# Editing an antibody Fv against an Alcaligenaceae ATPase

Target ATPase sequence, possibly a single domain: MSVYIENVSALFILGHAGTGKTFLTNHFVASQRKSGHSWCVLDKDVVSEVWSGALLSAHGHDPNDRDSPFFKEAIRDLGYQGTLRIGRDQLELGTNVVFPAPWSRELASGALFSAAALNLPEHTRLGHVWLDLPIDVRKARIISRGDPRDQWKLDHWDDYVRGLKRPAAVSDGRVPVLDASLPIDEQITFLNNLAQGAS

Starting Fv: VH: EVQLQQSGAELVKPGASVKLSCKASGYTFTYYSMHWVKQRPGQGLEWIGLINPESGSTYYNEKFKTRATLTVDKSSSTAYMQLSSLTSEDSAVYYCARLVILKARVYFGVWGTGTTVTVSS VL: QIVLTQSPALMAASPGEKVTITCSVSSSVSSSGLHWYQQKSETSPKPWIYGASNLVSGVPIRFSGSGSGTSYSLTISSLEAEDAATYYCQQFNNLRTTFGGGTKLEIK

Folding the sequences together gives this model.
């Protein structure tokens, strides 16, 4: 007996730290459920939190490190790989998936636009949105959350900002932009329209 | 309305420990870090540290790092601070405080009622 | 560690006088992270001025704040009896924060 549904969706909610990806994701999923649509939230940070700190500690690194070359080269991809693995199983079972995270490597390579490159089921409908927010508002949101994993960014804010890049796929229009300062209902309306279409 | 209700006054002996509570209401507890601030009688404000209620992760002022322990109970929206190895220097009012964001500025917009700790032999 | 030094530590002034309280910061900070609190006896501190110059809602317009870099001030244009309190500056540069030592303002 097959449990697959041909028209399953994977929605990528993208943006830099402090843009409110988690907040928006939770409200979108709640809104979709009220409309009779079920989505599984696969937050890379939630998936990887259990092991990221432990692996860092085992190698003599700060368990809160999320910005060093060691973390980026040795650990970060494991979180994304685990997240995609779970996503594949959910989509094969007919459940829509939302992926809130930066996905910077997969955006830059173009992999985020190919279900095959992500090892997701064939004919998965892919949607993408980039959350945009002024840098000073982002900093305030990061400070207010008060997560020690953001310590490097806050200690080296000017260096962090200088290293930020808007992905080419955002600049050339392949990924639509959502103003994360808009009222939440307007942001949800944008996402609902995106979830219905092939944008 | 956002409110932070703190536990009642504590009278403790030198060398003991105390655990203070701060119950939050009127907002989603896990979305904002909780901060703790010390004020000795007739003296200024001193930041102790913060806890992220979602992850349980903490960040301390180095002065307090070895003696203060911040925890949360998500189910009751309550933050705790345990202070160990108490001395007379720890006799103070202890506040919990939450940040607000207004026009991209971040400051302590909500303060708890304060808990007075008295350390005496 | 960033140190905030307030001056004076204690002052008294008469109703109607102009009062200025200063906050000196050991290294330059963004004015967006420089704040002031008012605390009256036996009460919690109240946010008063945020981002160096913006009044918190409900704060009387006789209060003002100014400054940048390493030098900030809180000014009361015409002192009233209810302004007797201790005033604290704060910097909030990242996850860490520090407070000034306070200025106790008394009415003559």
């Amino acid at each position: 007996m097959s449990v697959y549904i041909e028209n399953v969706s994977a929605l990528f909610i993208l943006g830099h730290a402090g843009t409110g990806k988690t907040f928006l994701t939770n409200h979108f999923v709640a809104s979709q459920r009220k409309s009779g649509h079920s989505w599984c939230v696969l937050d890379k940070d939630v998936v990887s939190e259990v092991w990221s700190g432990a692996l860092l500690s085992a190698h003599g690194h700060d368990p809160n490190d999320r910005d060093s070359p060691f973390f980026k080269e040795a650990i970060r991809d494991l979180g994304y790989q685990g997240t995609l693995r779970i996503g594949r199983d959910q989509l094969e079972l007919g459940t829509n998936v939302v992926f809130p995270a930066p996905w910077s490597r997969e955006l830059a390579s173009g992999a985020l636009f190919s279900a095959a490159a992500l090892n997701l089921p064939e004919h998965t409908r892919l949607g993408h949105v980039w959350l945009d927010l002024p840098i000073d508002v982002r900093k305030a949101r990061i400070i207010s959350r008060g997560d020690p994993r953001d310590q490097w960014k806050l200690d080296h804010w000017d260096d962090y900002v200088r290293g930020l890049k808007r992905p080419a796929a955002v600049s050339d229009g392949r990924v639509p932009v959502l103003d994360a300062s808009l009222p939440i209902d307007e942001q949800i309306t944008f996402l609902n329209n995106l979830a219905q279409g092939a944008s | 309305e956002v409110q932070l209700q703190q536990s009642g006054a504590e009278l403790v002996k030198p060398g003991a420990s105390v655990k203070l509570s701060c119950k939050a209401s009127g907002y989603t507890f896990t979305y904002y870090s909780m901060h703790w601030v010390k004020q000795r009688p007739g003296q200024g404000l001193e930041w102790i540290g913060l806890i992220n209620p979602e992850s349980g992760s903490t960040y301390y002022n180095e002065k307090f790092k070895t003696r203060a322990t911040l925890t949360v109970d998500k189910s009751s929206s309550t933050a705790y601070m345990q202070l160990s190895s108490l001395t007379s220097e720890d006799s103070a009012v202890y506040y919990c405080a939450r940040l607000v964001i207004l026009k991209a500025r971040v400051y302590f917009g909500v303060w708890g009622t304060g808990t007075t700790v008295t350390v005496s032999s | 560690q960033i140190v905030l030094t307030q001056s004076p530590a204690l002052m008294a002034a008469s109703p109607g006088e102009k009062v200025t309280i200063t906050c000196s910061v050991s290294s330059s900070v963004s004015s967006s992270g420089l704040h002031w609190y008012q605390q009256k006896s036996e009460t919690s501190p109240k946010p008063w001025i945020y981002g160096a110059s913006n009044l918190v809602s409900g704060v009387p317009i006789r209060f003002s704040g100014s400054g940048s870099g390493t030098s900030y001030s809180l000014t009361i244009s015409s002192l009233e009896a209810e302004d007797a309190a201790t005033y604290y500056c704060q910097q909030f540069n990242n996850l860490r924060t520090t407070f000034g030592g306070g200025t106790k303002l008394e009415i003559k």

Numbering is sequential along each chain, not by an antibody scheme. The Fv sits mainly on the target's Asp136–Asp155 stretch, where a helix leads into a loop at Gly146 and then another helix. It also touches target Phe23. All structures and outcomes here are computed rather than measured, and real binding may differ.

## Heavy-chain Ala104Gly / light-chain Asn94Ser

Ala104 rests against target Asp136 and Val137, while Asn94 touches Leu154 and hydrogen-bonds to Asp155. With both edits in place, the binder is predicted to underperform the baseline, which stays.

Both new residues only graze the target. Shortening either side chain could explain the loss.

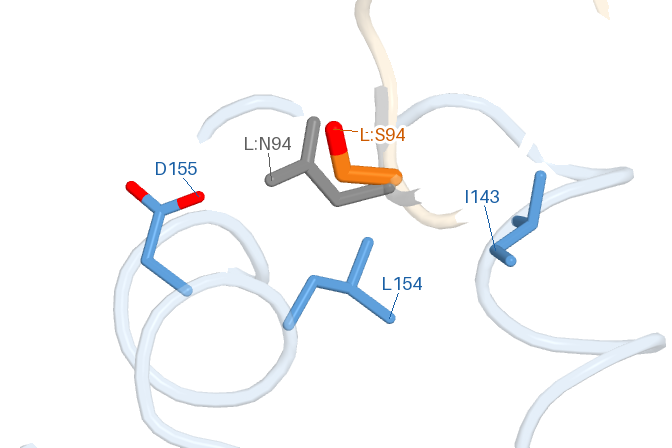
Light-chain Asn94Ser near target Ile143, Leu154 and Asp155, with the old side chain gray, the new one orange and target residues blue. The close-ups each come from a single predicted structure, whose polar contacts are dashed; the text counts only contacts that most of the models share.

## Heavy-chain Tyr31Gly/Ser33Leu

Tyr31 lies against target Phe23, and Ser33 hydrogen-bonds to the Ser144 backbone. Predicted affinity falls far below the baseline, and the pair is dropped.

Gly31 has no stable contact, and Leu33 meets target Ser144–Gly146 without hydrogen bonding. Heavy-chain Leu50, Ser57 and Tyr59 lose their packing, despite new polar contacts with target Asp136 and Lys139. The missing ring or the bulkier leucine may shift the binder.

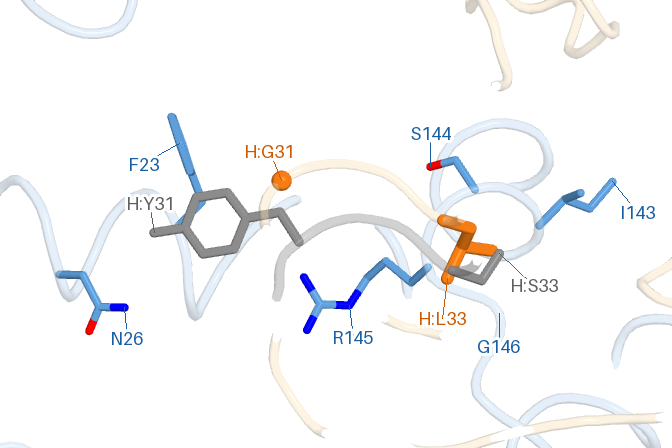
Heavy-chain Tyr31Gly/Ser33Leu with target Phe23, Asn26 and Ile143–Gly146.

## Heavy-chain Asn52Val

Asn52 hydrogen-bonds to the backbone of target Arg145. This variant is flagged as probably far looser than the baseline and is set aside.

No reliable binding arrangement emerges. Valine's branched, nonpolar side chain cannot make that hydrogen bond, which may help anchor the Fv.

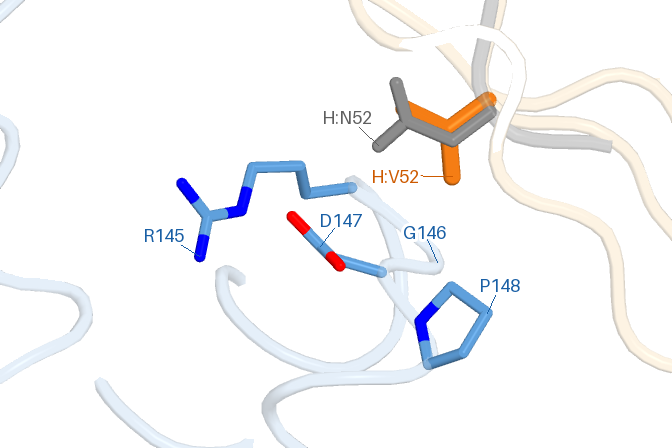
Heavy-chain Asn52Val laid onto the baseline pose beside target Arg145–Pro148.

## Heavy-chain Val106Pro / light-chain Asn94Arg

Val106 covers target Ala140 and Ile143, and Asn94 contacts Leu154 and Asp155. The variant's predicted affinity rises above the baseline, so both edits carry forward.

Pro106 keeps valine's partners, and Arg94 lies along Leu154 and Asp155 without the former hydrogen bond. Heavy-chain Tyr59 gains a hydrogen bond to target Gln151, and light-chain Leu95 reaches Asp147 and Pro148. Proline may stiffen CDR-H3 and arginine may suit the nearby acid, but their contributions cannot be separated.

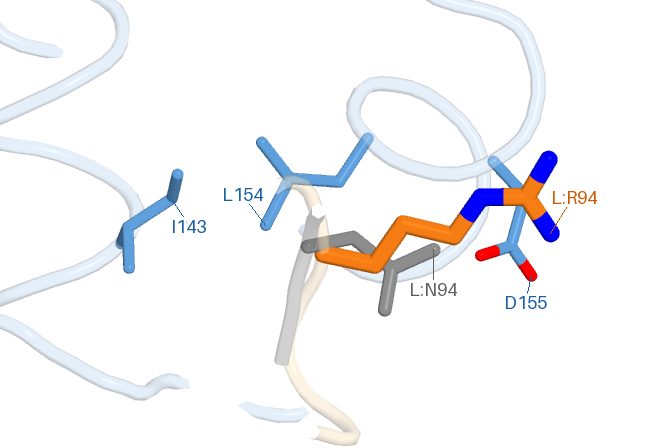
Light-chain Asn94Arg near target Ile143, Leu154 and Asp155.

## Heavy-chain Asn52Tyr/Ser57Ile

Asn52 bonds to the target Arg145 backbone, and Ser57 touches Pro148. The pair pushes modelled binding sharply downward and is not kept.

The Fv's placement becomes uncertain. Replacing the small amide with a ring plausibly breaks the backbone bond again, though Ile57 may contribute.

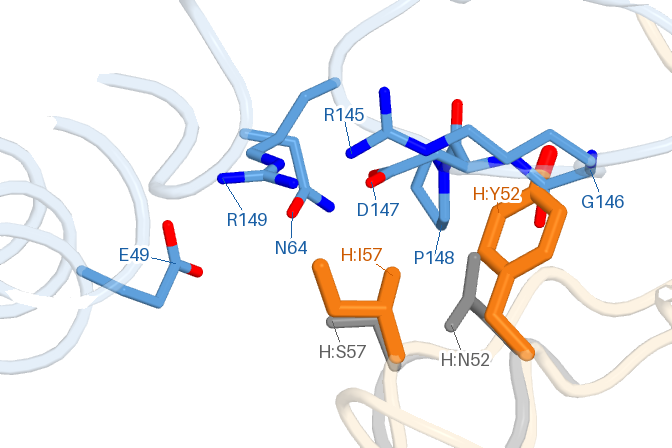
Heavy-chain Asn52Tyr/Ser57Ile laid onto the baseline pose near target Glu49, Asn64 and Arg145–Arg149.

## Heavy-chain Tyr32Val

Tyr32 only brushes target Ser144 and Arg145. With this edit, predicted binding stays about the same, and the baseline keeps tyrosine.

Val32 still skims Ser144, suggesting that the ring contributes little here.

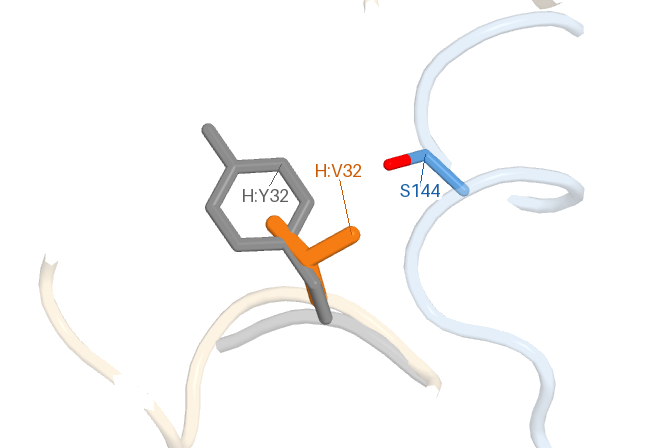
Heavy-chain Tyr32Val beside target Ser144.

## Heavy-chain Tyr31His/Tyr59Lys

In the current baseline, Tyr31 touches target Phe23 and hydrogen-bonds to Asn26. Tyr59 both lies against Gln151 and bonds to it. This variant is predicted to underperform by a wide margin, so the baseline stands.

His31 keeps only the Phe23 contact, and Lys59 only the hydrogen bond. Packing on target Gly146 and Asp147 also disappears, though light-chain Arg94 gains a bond to the Leu154 backbone. Losing both broad rings may loosen the fit.

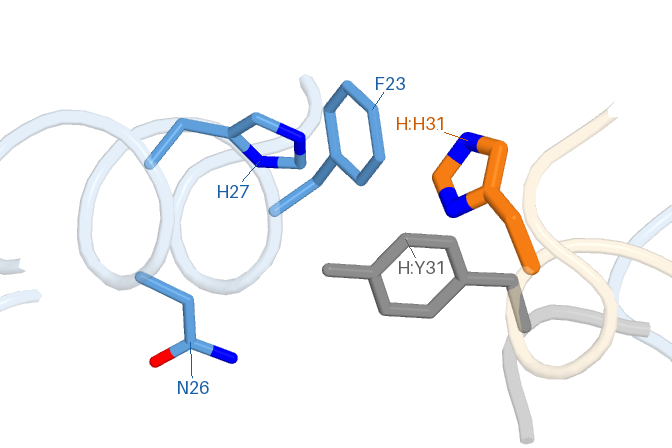
Heavy-chain Tyr31His near target Phe23, Asn26 and His27.

## Light-chain Phe92Leu

Phe92 sits against target Ile143. Predicted affinity improves, and the variant becomes the baseline.

Leu92 has the same partner, so the contacts do not explain the gain. A smaller, flexible hydrophobic side chain may simply fit better.

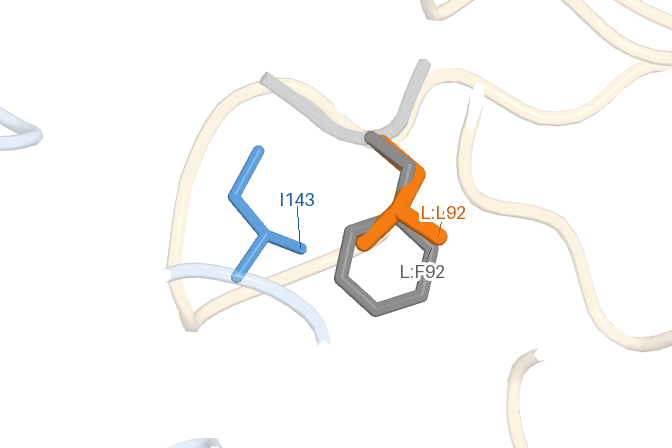
Light-chain Phe92Leu beside target Ile143.

## Heavy-chain Tyr31Phe / light-chain Leu92Tyr

Tyr31 engages target Phe23 and Asn26, while Leu92 meets Ile143. The pair is flagged as probably much looser than the baseline and is discarded.

No dependable pose is found. One edit removes a hydrogen-bonding hydroxyl, and the other puts a large, polar-tipped ring by a hydrophobic contact. Either could be responsible.

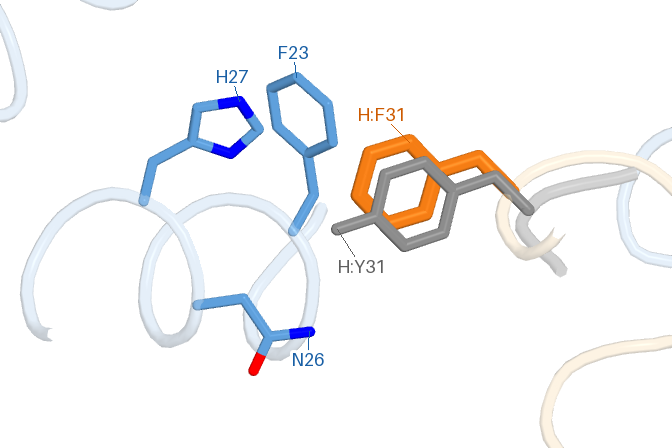
Heavy-chain Tyr31Phe near target Phe23, Asn26 and His27.

## Heavy-chain Tyr31Phe / light-chain Arg94Ser

Tyr31 has the same partners, and Arg94, lying along target Leu154 and Asp155, now forms a salt bridge with the latter. The variant's predicted affinity stays roughly level, and the baseline is unchanged.

Phe31 retains Phe23 but loses Asn26, while Ser94 hydrogen-bonds to Asp155. Their apparent tolerance casts suspicion on Leu92Tyr and, less directly, Ala104Gly in the earlier pairs.

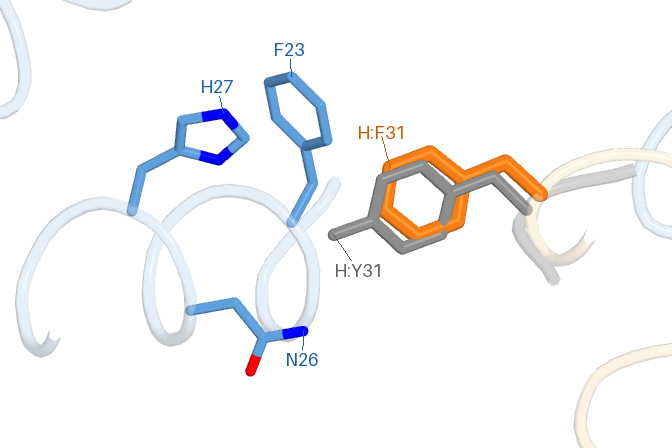
Heavy-chain Tyr31Phe, from the variant with light-chain Arg94Ser, near target Phe23, Asn26 and His27.

## Heavy-chain Pro106Glu / light-chain Arg94Leu

Pro106 covers target Ala140 and Ile143, and Arg94 pairs with Asp155. These edits drive expected binding steeply downward and are left behind.

The model cannot place the Fv reliably. Glutamate would bring charge onto a nonpolar patch, and leucine offers Asp155 no polar partner, so both are plausible causes.

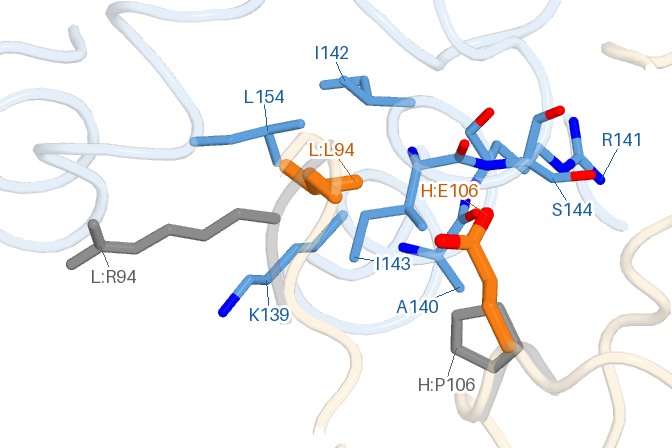
Heavy-chain Pro106Glu and light-chain Arg94Leu laid onto the baseline pose near target Lys139–Ser144 and Leu154.

## Heavy-chain Ser57Arg/Leu99Thr

Ser57 touches target Pro148, and Leu99 rests on Ile143 and Ser144. When both edits are applied, binding is predicted to strengthen, giving a new baseline.

Arg57 lies along Pro148 and Arg149, forms a salt bridge with Glu49 and hydrogen-bonds to Asn64. Thr99 gives up Ile143 but hydrogen-bonds to Ser144. Together these gains seem to outweigh Arg57's closeness to the positive target Arg66 and Arg149, and the loss of light-chain Arg94's salt bridge.

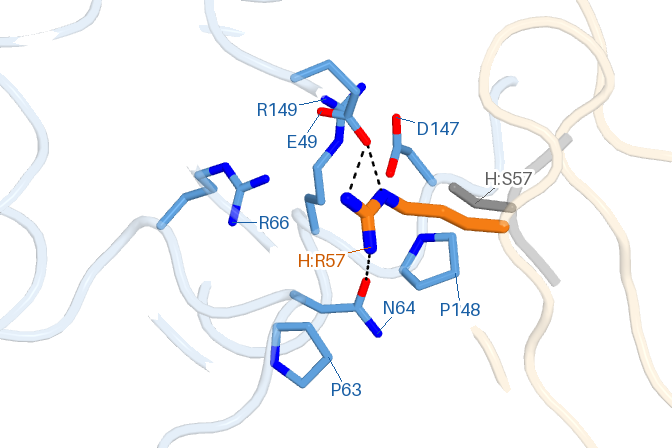
Heavy-chain Ser57Arg among target Glu49, Asn64, Arg66, Pro148 and Arg149.

## Heavy-chain Thr30Ile/Asn52Asp

Thr30 has no consistent target contact. Asn52 bonds to the Arg145 backbone and now also touches Asp147. With this pair, the binder is predicted to fall far short of the baseline, which remains.

No convincing complex results. Aspartate is the likelier cause: it matches asparagine's size but lacks the amide donor and brings negative charge near target Asp147.

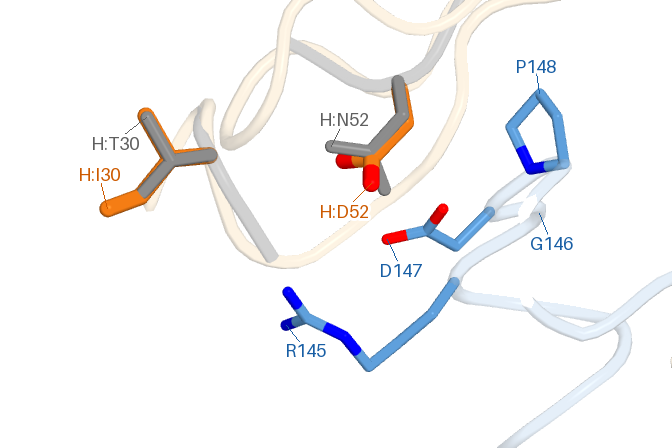
Heavy-chain Thr30Ile/Asn52Asp laid onto the baseline pose beside target Arg145–Pro148.

## Heavy-chain Thr58Gly/Tyr59Leu

Thr58 grazes target Pro148, and Tyr59 packs against and bonds to Gln151. Predicted affinity is about retained, and the edits are not adopted.

Both replacements make only faint contact, and heavy-chain Thr99 loses its packing on target Ser144. The contacts do not explain the level result, but Tyr59 appears dispensable in this baseline.

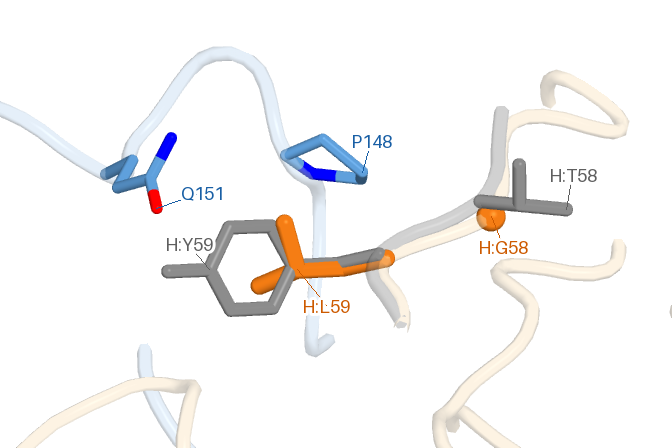
Heavy-chain Thr58Gly/Tyr59Leu near target Pro148 and Gln151.

## The resulting design and what the target wants

The best design carries heavy-chain Ser57Arg/Leu99Thr/Val106Pro and light-chain Phe92Leu/Asn94Arg. Its interface is confidently modelled, and it is predicted to bind far better than the start.

Final Fv: VH: EVQLQQSGAELVKPGASVKLSCKASGYTFTYYSMHWVKQRPGQGLEWIGLINPESGRTYYNEKFKTRATLTVDKSSSTAYMQLSSLTSEDSAVYYCARTVILKARPYFGVWGTGTTVTVSS VL: QIVLTQSPALMAASPGEKVTITCSVSSSVSSSGLHWYQQKSETSPKPWIYGASNLVSGVPIRFSGSGSGTSYSLTISSLEAEDAATYYCQQLNRLRTTFGGGTKLEIK

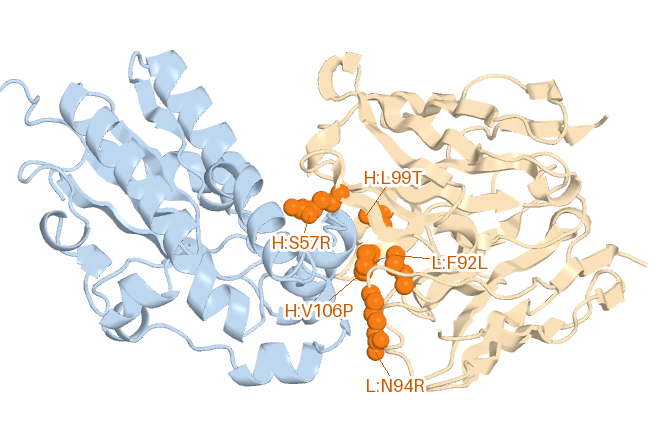
The final complex, with the target pale blue, the binder pale orange and side chains that differ from the start as orange spheres.

The predictions favor small polar residues against the target's Ser144–Arg145 backbone: heavy-chain Ser33 and especially Asn52, where every variant with a replacement loses a reliable pose. As a pair, heavy-chain Arg57 and Thr99 add polar links to target Glu49, Asn64 and Ser144.

Around target Ala140 and Ile143, they favor nonpolar side chains: heavy-chain Ile101 (never varied) and Pro106, and light-chain Leu92. Light-chain Leu95, also untested, covers the adjoining loop. Heavy-chain position 31 seems to suit tyrosine or phenylalanine against Phe23, and light-chain position 94 a polar residue facing Asp155. Heavy-chain positions 32, 58 and 59 show some latitude.

The predictions argue against replacing heavy-chain Asn52. More tentatively, since these edits come in pairs, they disfavor bulk at heavy-chain 33, glycine at 31 or 104, an acid at 106, and tyrosine at light-chain 92.